A minibinder against a GntR-type protein from Dactylosporangium

A phenylalanine, set between a glycine and two prolines in a loop, was the most distinctive residue of the site studied here. It belonged to an HTH GntR-type domain-containing protein from Dactylosporangium, and it lay alongside several strands and a short helix.

The target sequence, possibly one domain of the protein, was: MLTMAPAKYQDVADELRRRIVTRAFPPGSSLPSEHDIAAAFNCKRDTVRAAIAELVREGLLCTARGRTACVRAPLEKSVVILPAGAEVNARPASRPEADAHGWSPGLPVFEISRPGFPPLVYPAEAYTLTTATD

The starting binder, a helical protein of 93 residues, was: SGKVEEILEKMKELLEKNEEVKEEVKEVVENAEKKRKKLSSSLLVSLFFHGLHQVANKNPELKEIIDEMFATLNQEEAIEFFDALLEELKKMN

A model of the two together, with the target as the first chain:
Amino acid sequence: MLTMAPAKYQDVADELRRRIVTRAFPPGSSLPSEHDIAAAFNCKRDTVRAAIAELVREGLLCTARGRTACVRAPLEKSVVILPAGAEVNARPASRPEADAHGWSPGLPVFEISRPGFPPLVYPAEAYTLTTATD
Amino acid sequence: SGKVEEILEKMKELLEKNEEVKEEVKEVVENAEKKRKKLSSSLLVSLFFHGLHQVANKNPELKEIIDEMFATLNQEEAIEFFDALLEELKKMN
């Protein structure tokens, strides 16, 4: 179901997304206040909030408690080299895994396995998987 | 095993020359050892490797060692390596 005034908030979301993708709003920076955005687009603050909520759901923004939204900084990702024959499955972390690591329940993970080696579990947000170059 | 011993020597050399990495690796190994009674062997290895990768973010020599371990060891050898490393870290205190 398309909800409230989607054309208005979609226009705001599209322009903010463009500025994030083009780095006019750099990673880790704060957006202008909702008031300033509303003034710039000549729209209501509720429209701006809807646009920001959409971009948060897309993973482009994060909310700060009592502060303006921030452009999500790319996590510095560690690299795991996949050996020959490795298989990868994306899944939520199991409860034992989350407990052992101190992760949030259901954190998305890469499960990496190969014959003879136990499955290794890495947070998907923090790791890049690549094949060996040789 | 011969593979475990070969890799362990590389790790020992790294830890002897890099005190910061040694302390971080020690924390990884001690954390895993403290939780060992509550973990399956598979989850122990996973916790250990993940902890090492977090340290390796800042140390390319460590990353090469971890990549070699994952590429060449099996589960039993990974546990053997963990046990041997724990013992060596106690000696370095």
């Amino acid at each position: 179901m398309l909800t409230m005034a989607p054309a208005k908030y979609q226009d705001v979301a599209d322009e903010l997304r463009r500025r994030i993708v083009t780095r006019a709003f750099p990673p880790g920076s704060s957006l202008p206040s909702e008031h300033d955005i509303a003034a710039a687009f000549n729209c209501k603050r509720d429209t701006v909030r809807a646009a920001i909520a959409e971009l948060v759901r897309e993973g482009l923004l994060c909310t700060a408690r009592g502060r303006t939204a921030c452009v999500r900084a790319p996590l510095e990702k560690s690299v795991v080299i996949l050996p020959a024959g490795a298989e990868v499955n994306a899944r939520p972390a199991s409860r034992p895994e989350a407990d052992a690591h101190g992760w949030s329940p259901g954190l998305p993970v890469f499960e990496i396995s190969r014959p003879g080696f136990p499955p290794l579990v890495y947070p998907a947000e923090a790791y890049t998987l690549t094949t060996a170059t040789d | 095993s011969g593979k475990v011993e070969e890799i362990l020597e590389k790790m020992k050399e790294l830890l002897e020359k890099n005190e910061e990495v040694k302390e971080e690796v020690k924390e990884v190994v001690e954390n895993a050892e403290k939780k060992r009674k509550k973990l399956s062997s598979s989850l122990l290895v996973s916790l250990f490797f993940h902890g090492l990768h977090q340290v390796a973010n800042k140390n390319p020599e460590l990353k090469e060692i971890i990549d070699e371990m994952f590429a060449t060891l099996n589960q039993e050898e990974a546990i053997e390596f963990f046990d041997a490393l724990l013992e060596e870290l106690k000696k370095m205190n």

All structures were computed, and the effect of each substitution was inferred from the predicted interface, with nothing measured. Each design was made from the current lead, the best sequence up to that point, and compared with it.

1. Q75N decreased predicted affinity. Binder Q75, in helix 5, had packed against target P118 and made a backbone-to-backbone hydrogen bond with G116. The variant could not be placed on the target with confidence. Asparagine keeps the amide on a shorter side chain and can make the same backbone bond, so the contacts did not explain the loss.

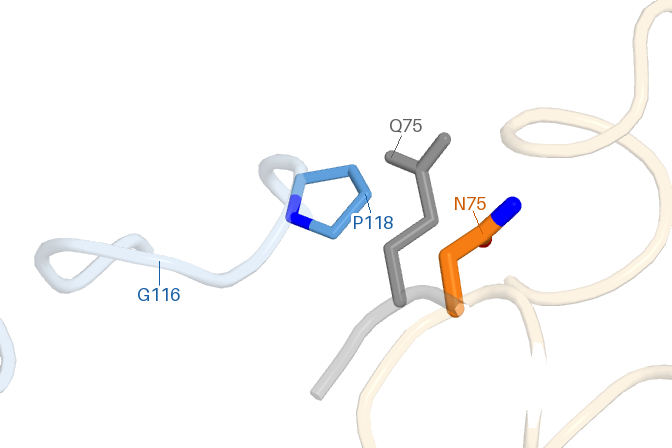
Q75N near target G116 and P118, with the old side chain in gray, the new one in orange and target residues in blue. Dashes in these pictures mark polar contacts in a single prediction; some don't hold up in repeat predictions, and the text doesn't count them.

2. K35E made a poorer predicted binder. From helix 2, binder K35 had donated a hydrogen bond to the backbone of target A100, whereas glutamate found no stable contact. A carboxylate cannot donate to a carbonyl oxygen, which probably accounted for the decline.

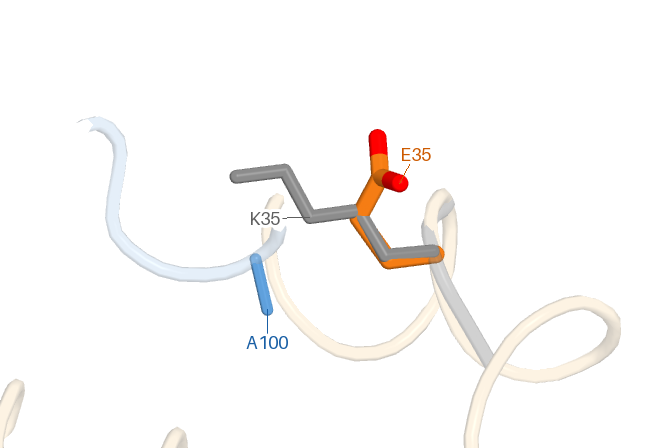
K35E beside target A100.

3. With S46V, the modelled interface deteriorated sharply. Binder S46, in helix 3, had rested against target L120 and hydrogen-bonded to the backbone of V121. No reliable complex was predicted with valine. Its branched side chain has no hydroxyl, and may have both crowded the target strand and left a backbone group unpaired.

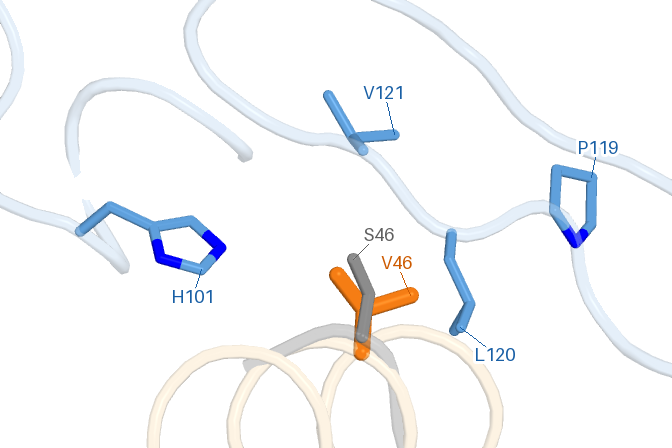
S46V among target H101, P119, L120 and V121.

4. L39F+S42I+V45A+L73A was predicted to diminish binding greatly. In the binder, loop residue L39 had only grazed target A100, and S42 of helix 3 had grazed P118 and P119. V45 had packed on F117 and P118, while the backbone of L73, in another loop, had bonded to R114. The variant's placement was uncertain. Trimming V45 plausibly removed useful nonpolar surface, but the four effects could not be separated.

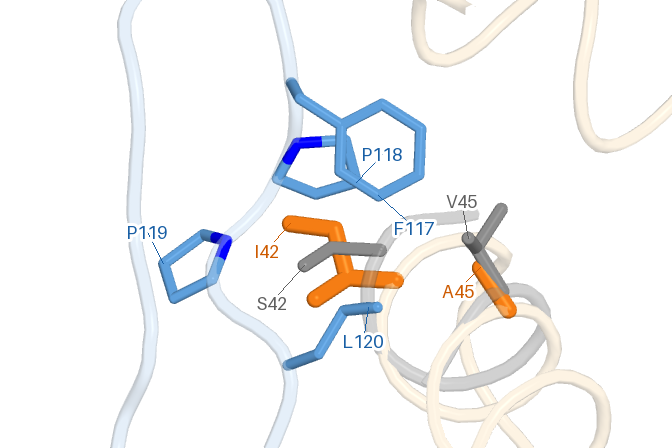
V45A and S42I near target F117, P118, P119 and L120.

5. Predicted affinity decreased steeply with F70N+A78K. Binder F70, in helix 4, had lain against a hydrophobic patch of target V80, P83, I112, F117 and L120, its backbone bonded to R114. A78, in helix 5, had touched F117. The variant had no dependable binding arrangement. Both substitutions brought polar groups to a nonpolar surface, and either could have been costly.

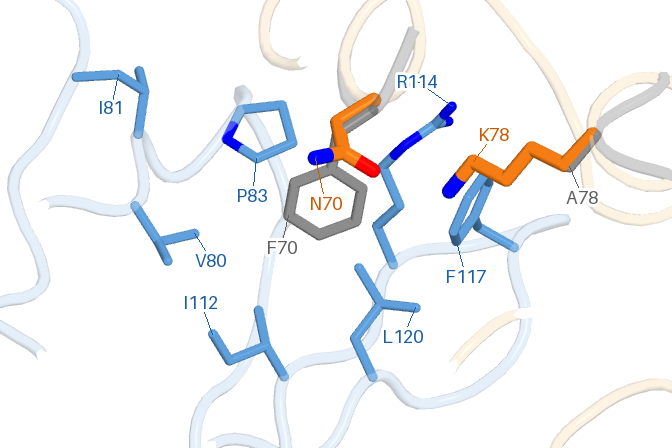
F70N+A78K laid onto the earlier design's pose, with target V80, I81, P83, I112, R114, F117 and L120.

6. H50F was predicted to boost binding and became the current lead. Binder H50, in helix 3, had packed against target H101, Y122, P123 and Y127, with a hydrogen bond to Y127. Phenylalanine gave up that bond, kept the packing and also reached W103. In a pocket lined with rings, a larger and less polar ring was apparently worth more than the hydrogen bond.

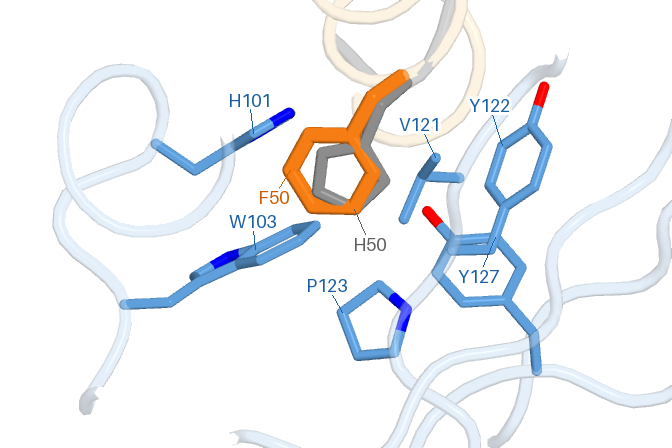
H50F among target H101, W103, V121, Y122, P123 and Y127.

7. H53W gave a much poorer predicted binder. One helical turn beyond F50, binder H53 had packed on target V80 and Y122 and hydrogen-bonded to Y122. Tryptophan kept the packing and added L120, but the bond disappeared. This position seemed to need the size or polar geometry of histidine more than extra contact area.

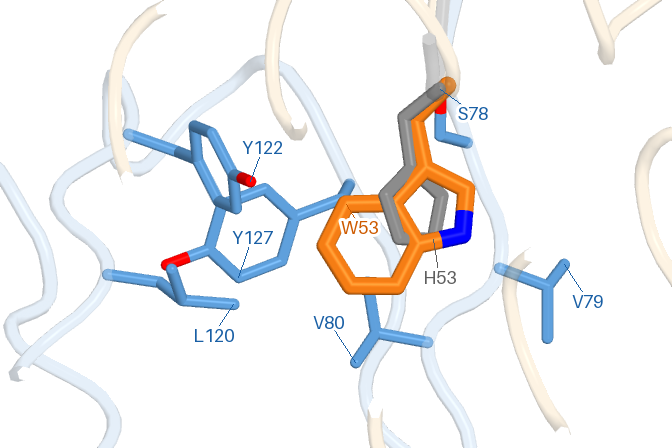
H53W with target S78, V79, V80, L120, Y122 and Y127.

8. The modelled interface deteriorated with L39F+L43V. Binder F39 now packed on target P96, D99 and A100, but shortening L43 in helix 3 reduced its hold on P96, E97 and A100 to a glancing touch of A100. A hydrogen bond from binder K63 to the backbone of target V79 was also lost. The new ring may have been a poor exchange for leucine's reach, although neither substitution was tested alone.

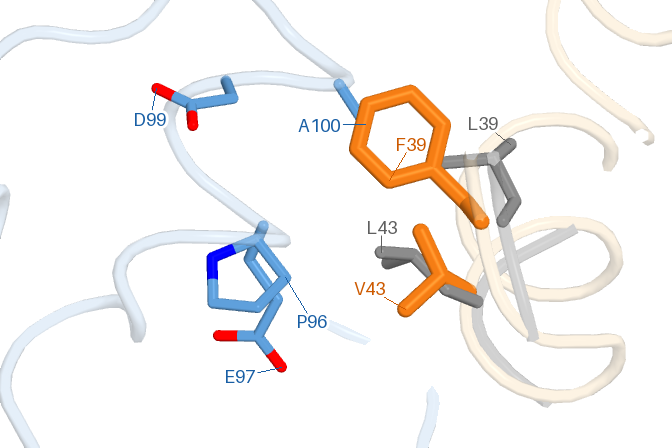
L39F+L43V near target P96, E97, D99 and A100.

9. V45I increased predicted affinity and was carried forward. Binder I45 packed on target F117 and P118, as valine had, and the gain came despite the loss of a backbone hydrogen bond from binder A71 to target R114. The additional carbon presumably fitted the same nonpolar surface more closely.

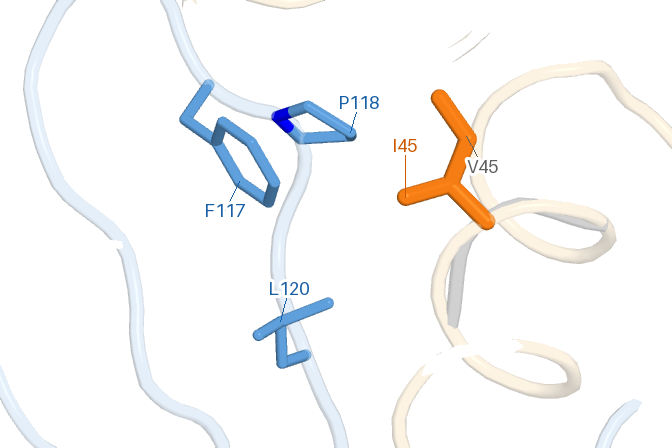
V45I against target F117, P118 and L120.

10. A71F+Q75E was predicted to diminish binding severely. Binder A71, in helix 4, had been in faint contact with target P83 and R114, whereas phenylalanine packed on I81, L82, P83 and A132. E75 kept the contacts of glutamine. Elsewhere, binder Q54 gained a hydrogen bond to target Y127 and binder K63 left V79. The contacts offered no clear cause, though the bulky ring or the new charge may have been unfavorable.

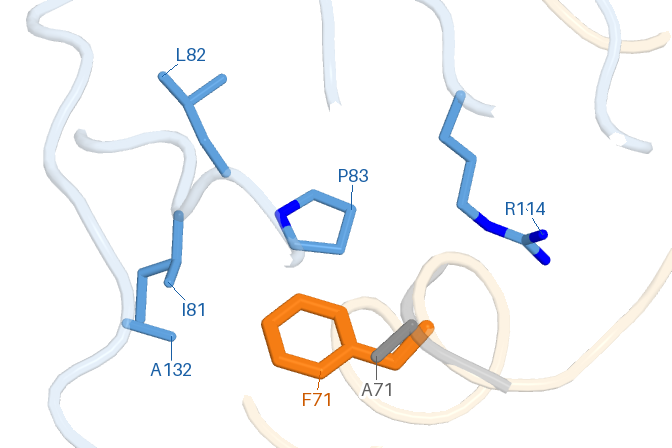
A71F with target I81, L82, P83, R114 and A132.

11. L47A caused a large decrease in predicted affinity. Binder L47, in helix 3, had packed on target H101, which alanine could scarcely reach. Leucine probably covered that ring and completed the nonpolar surface next to binder F50.

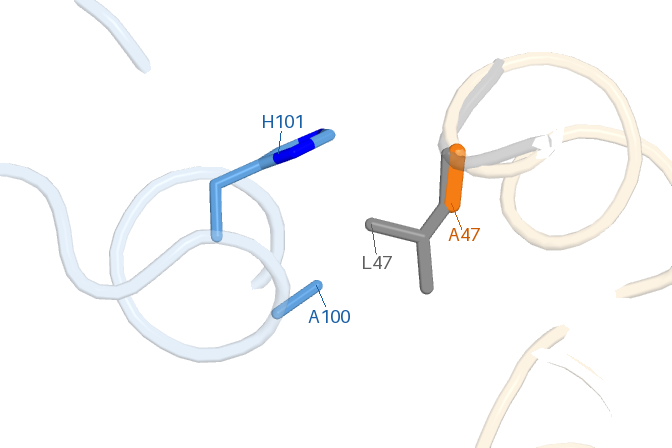
L47A beside target A100 and H101.

12. N57D+D67S yielded a better predicted binder, which became the current lead. In helix 3, binder D57 retained the hydrogen bond to target S78, and in helix 4, S67 retained the packing on I81. Binder K63 lost its packing on target V79. A carboxylate may have been a better acceptor for S78, or removing a charge beside I81 may have helped, but the contacts did not decide between them.

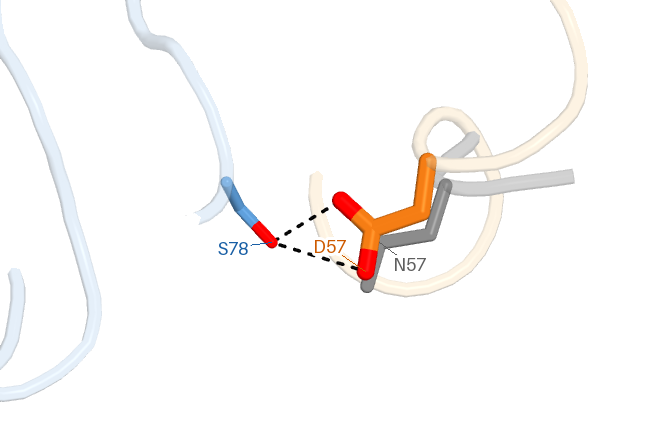
N57D beside target S78.

13. Under K35M+L39V+L47V+Q75N, the modelled interface deteriorated. Binder M35 packed on target A100 without lysine's hydrogen bond, and V39 made no lasting contact. V47 still met H101, and N75 held both the backbone bond to G116 and the packing on P118. The missing lysine bond echoed design 2, but Q75N had also been unfavorable alone, so no single cause stood out.

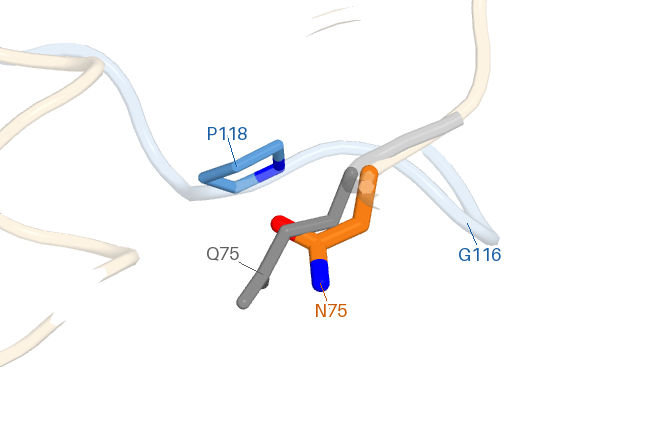
Q75N with target G116 and P118.

14. K63L+L73M+N74S+Q75H improved the modelled interface, and all four substitutions were kept. Binder K63, in helix 4, had only brushed target V79 and I81, whereas leucine packed on I81. M73 preserved the backbone bond to R114, S74 stayed at the margin of the same target loop, and H75 engaged G116 and P118 as before. The new hydrophobic contact was a plausible source of the gain, though it was not isolated.

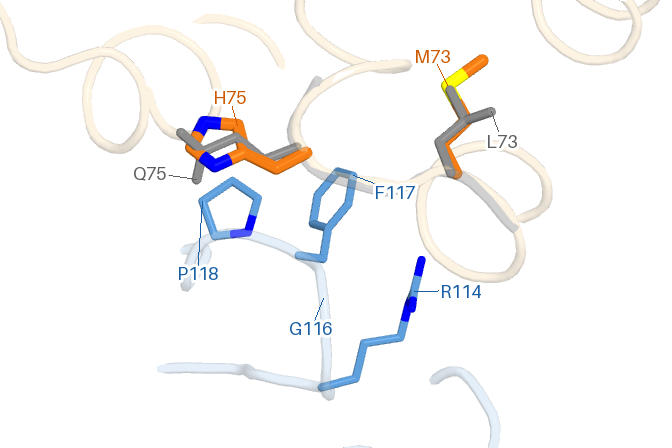
L73M and Q75H along target R114, G116, F117 and P118.

15. F50L+D57M was a far poorer predicted binder. Binder F50 had filled the ring-lined pocket around target W103 and Y122, and D57 had bonded to S78. No trustworthy complex emerged for the variant. Leucine lacks a flat aromatic face and methionine is a weak hydrogen-bond acceptor, so either loss could have contributed.

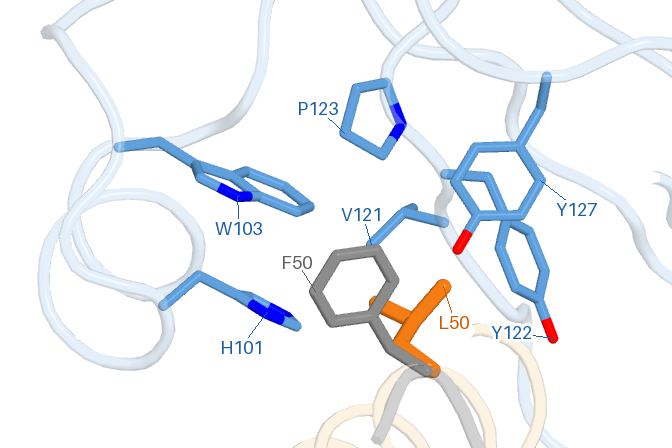
F50L laid onto the earlier design's pose, with target H101, W103, V121, Y122, P123 and Y127.

16. With K35F+A78F, predicted affinity decreased markedly. Binder F35 lost the bond to target A100 and found no consistent partner, while F78 packed on F117 as alanine had. Binder L39 and H53 gained packing on target A100 and Y127, respectively, without rescuing the design. The missing donor at position 35, crowding at position 78, or both may have been responsible.

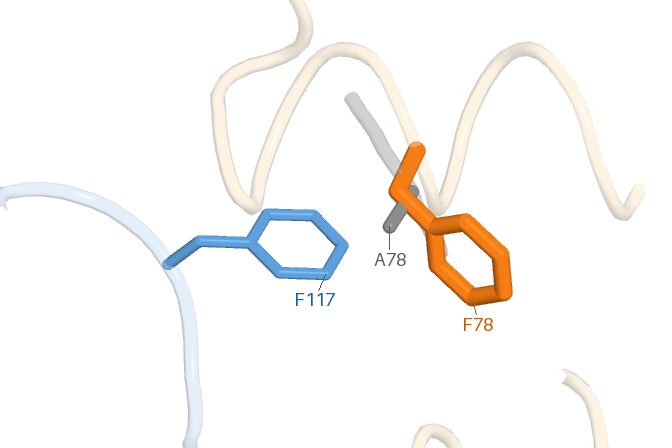
A78F against target F117.

17. L43P+L47M+H53F+D57V was predicted to diminish binding drastically, and the binder's position on the target became uncertain. In the current lead, these helix 3 residues had packed on the target helix from P96 to H101 and hydrogen-bonded to Y122 and S78. Proline could have distorted the binder helix, and neither phenylalanine nor valine could supply those bonds. Their individual effects remained unknown.

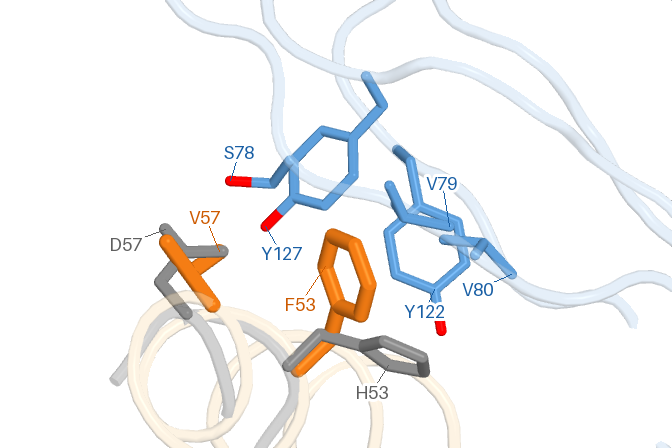
H53F and D57V laid onto the earlier design's pose, with target S78, V79, V80, Y122 and Y127.

The best sequence overall was design 14, which carried V45I+H50F+N57D+K63L+D67S+L73M+N74S+Q75H. It was a far better predicted binder than the start, and its interface was modelled with confidence.

Its sequence was: SGKVEEILEKMKELLEKNEEVKEEVKEVVENAEKKRKKLSSSLLISLFFFGLHQVADKNPELLEIISEMFATMSHEEAIEFFDALLEELKKMN

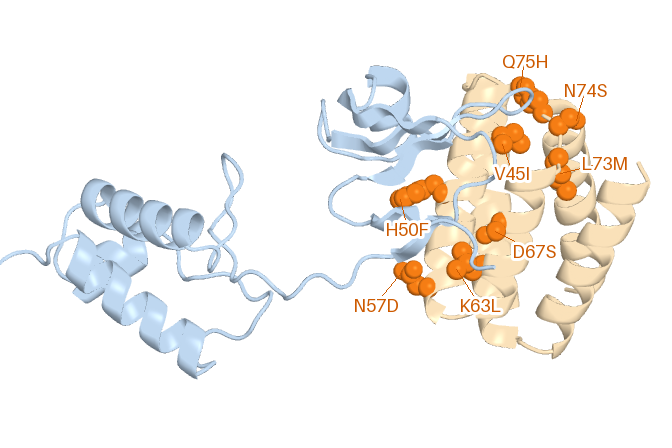
The final complex, with the target in pale blue, the binder in pale orange and the side chains that differ from the start as orange spheres.

The predictions favored a binder whose helix 3 presented closely fitting nonpolar side chains: phenylalanine at position 50 for the pocket of target H101, W103, Y122, P123 and Y127, leucine at 47 for H101, and isoleucine at 45 for F117 and P118. Binder F49, F70 and A78 also surrounded target F117, L43 met the target helix, and L63 and S67 met I81, although none of these was varied alone.

Among the polar contacts, the predictions favored binder K35 as a donor to the backbone of target A100, a small S46 bonded to the backbone of V121, and H53 bonded to Y122. The best design also paired binder D57 with target S78 and used its backbone at positions 70, 73 and 75 to hold R114 and G116. The predictions disfavored removing the hydrogen bonds at binder positions 35, 46 and 53, cutting L47 back to alanine, and replacing Q75 with asparagine. Designs with polar groups at 70 and 78, bulky rings at 71 or 78, or proline in helix 3 also fared badly, though only in combination with other substitutions.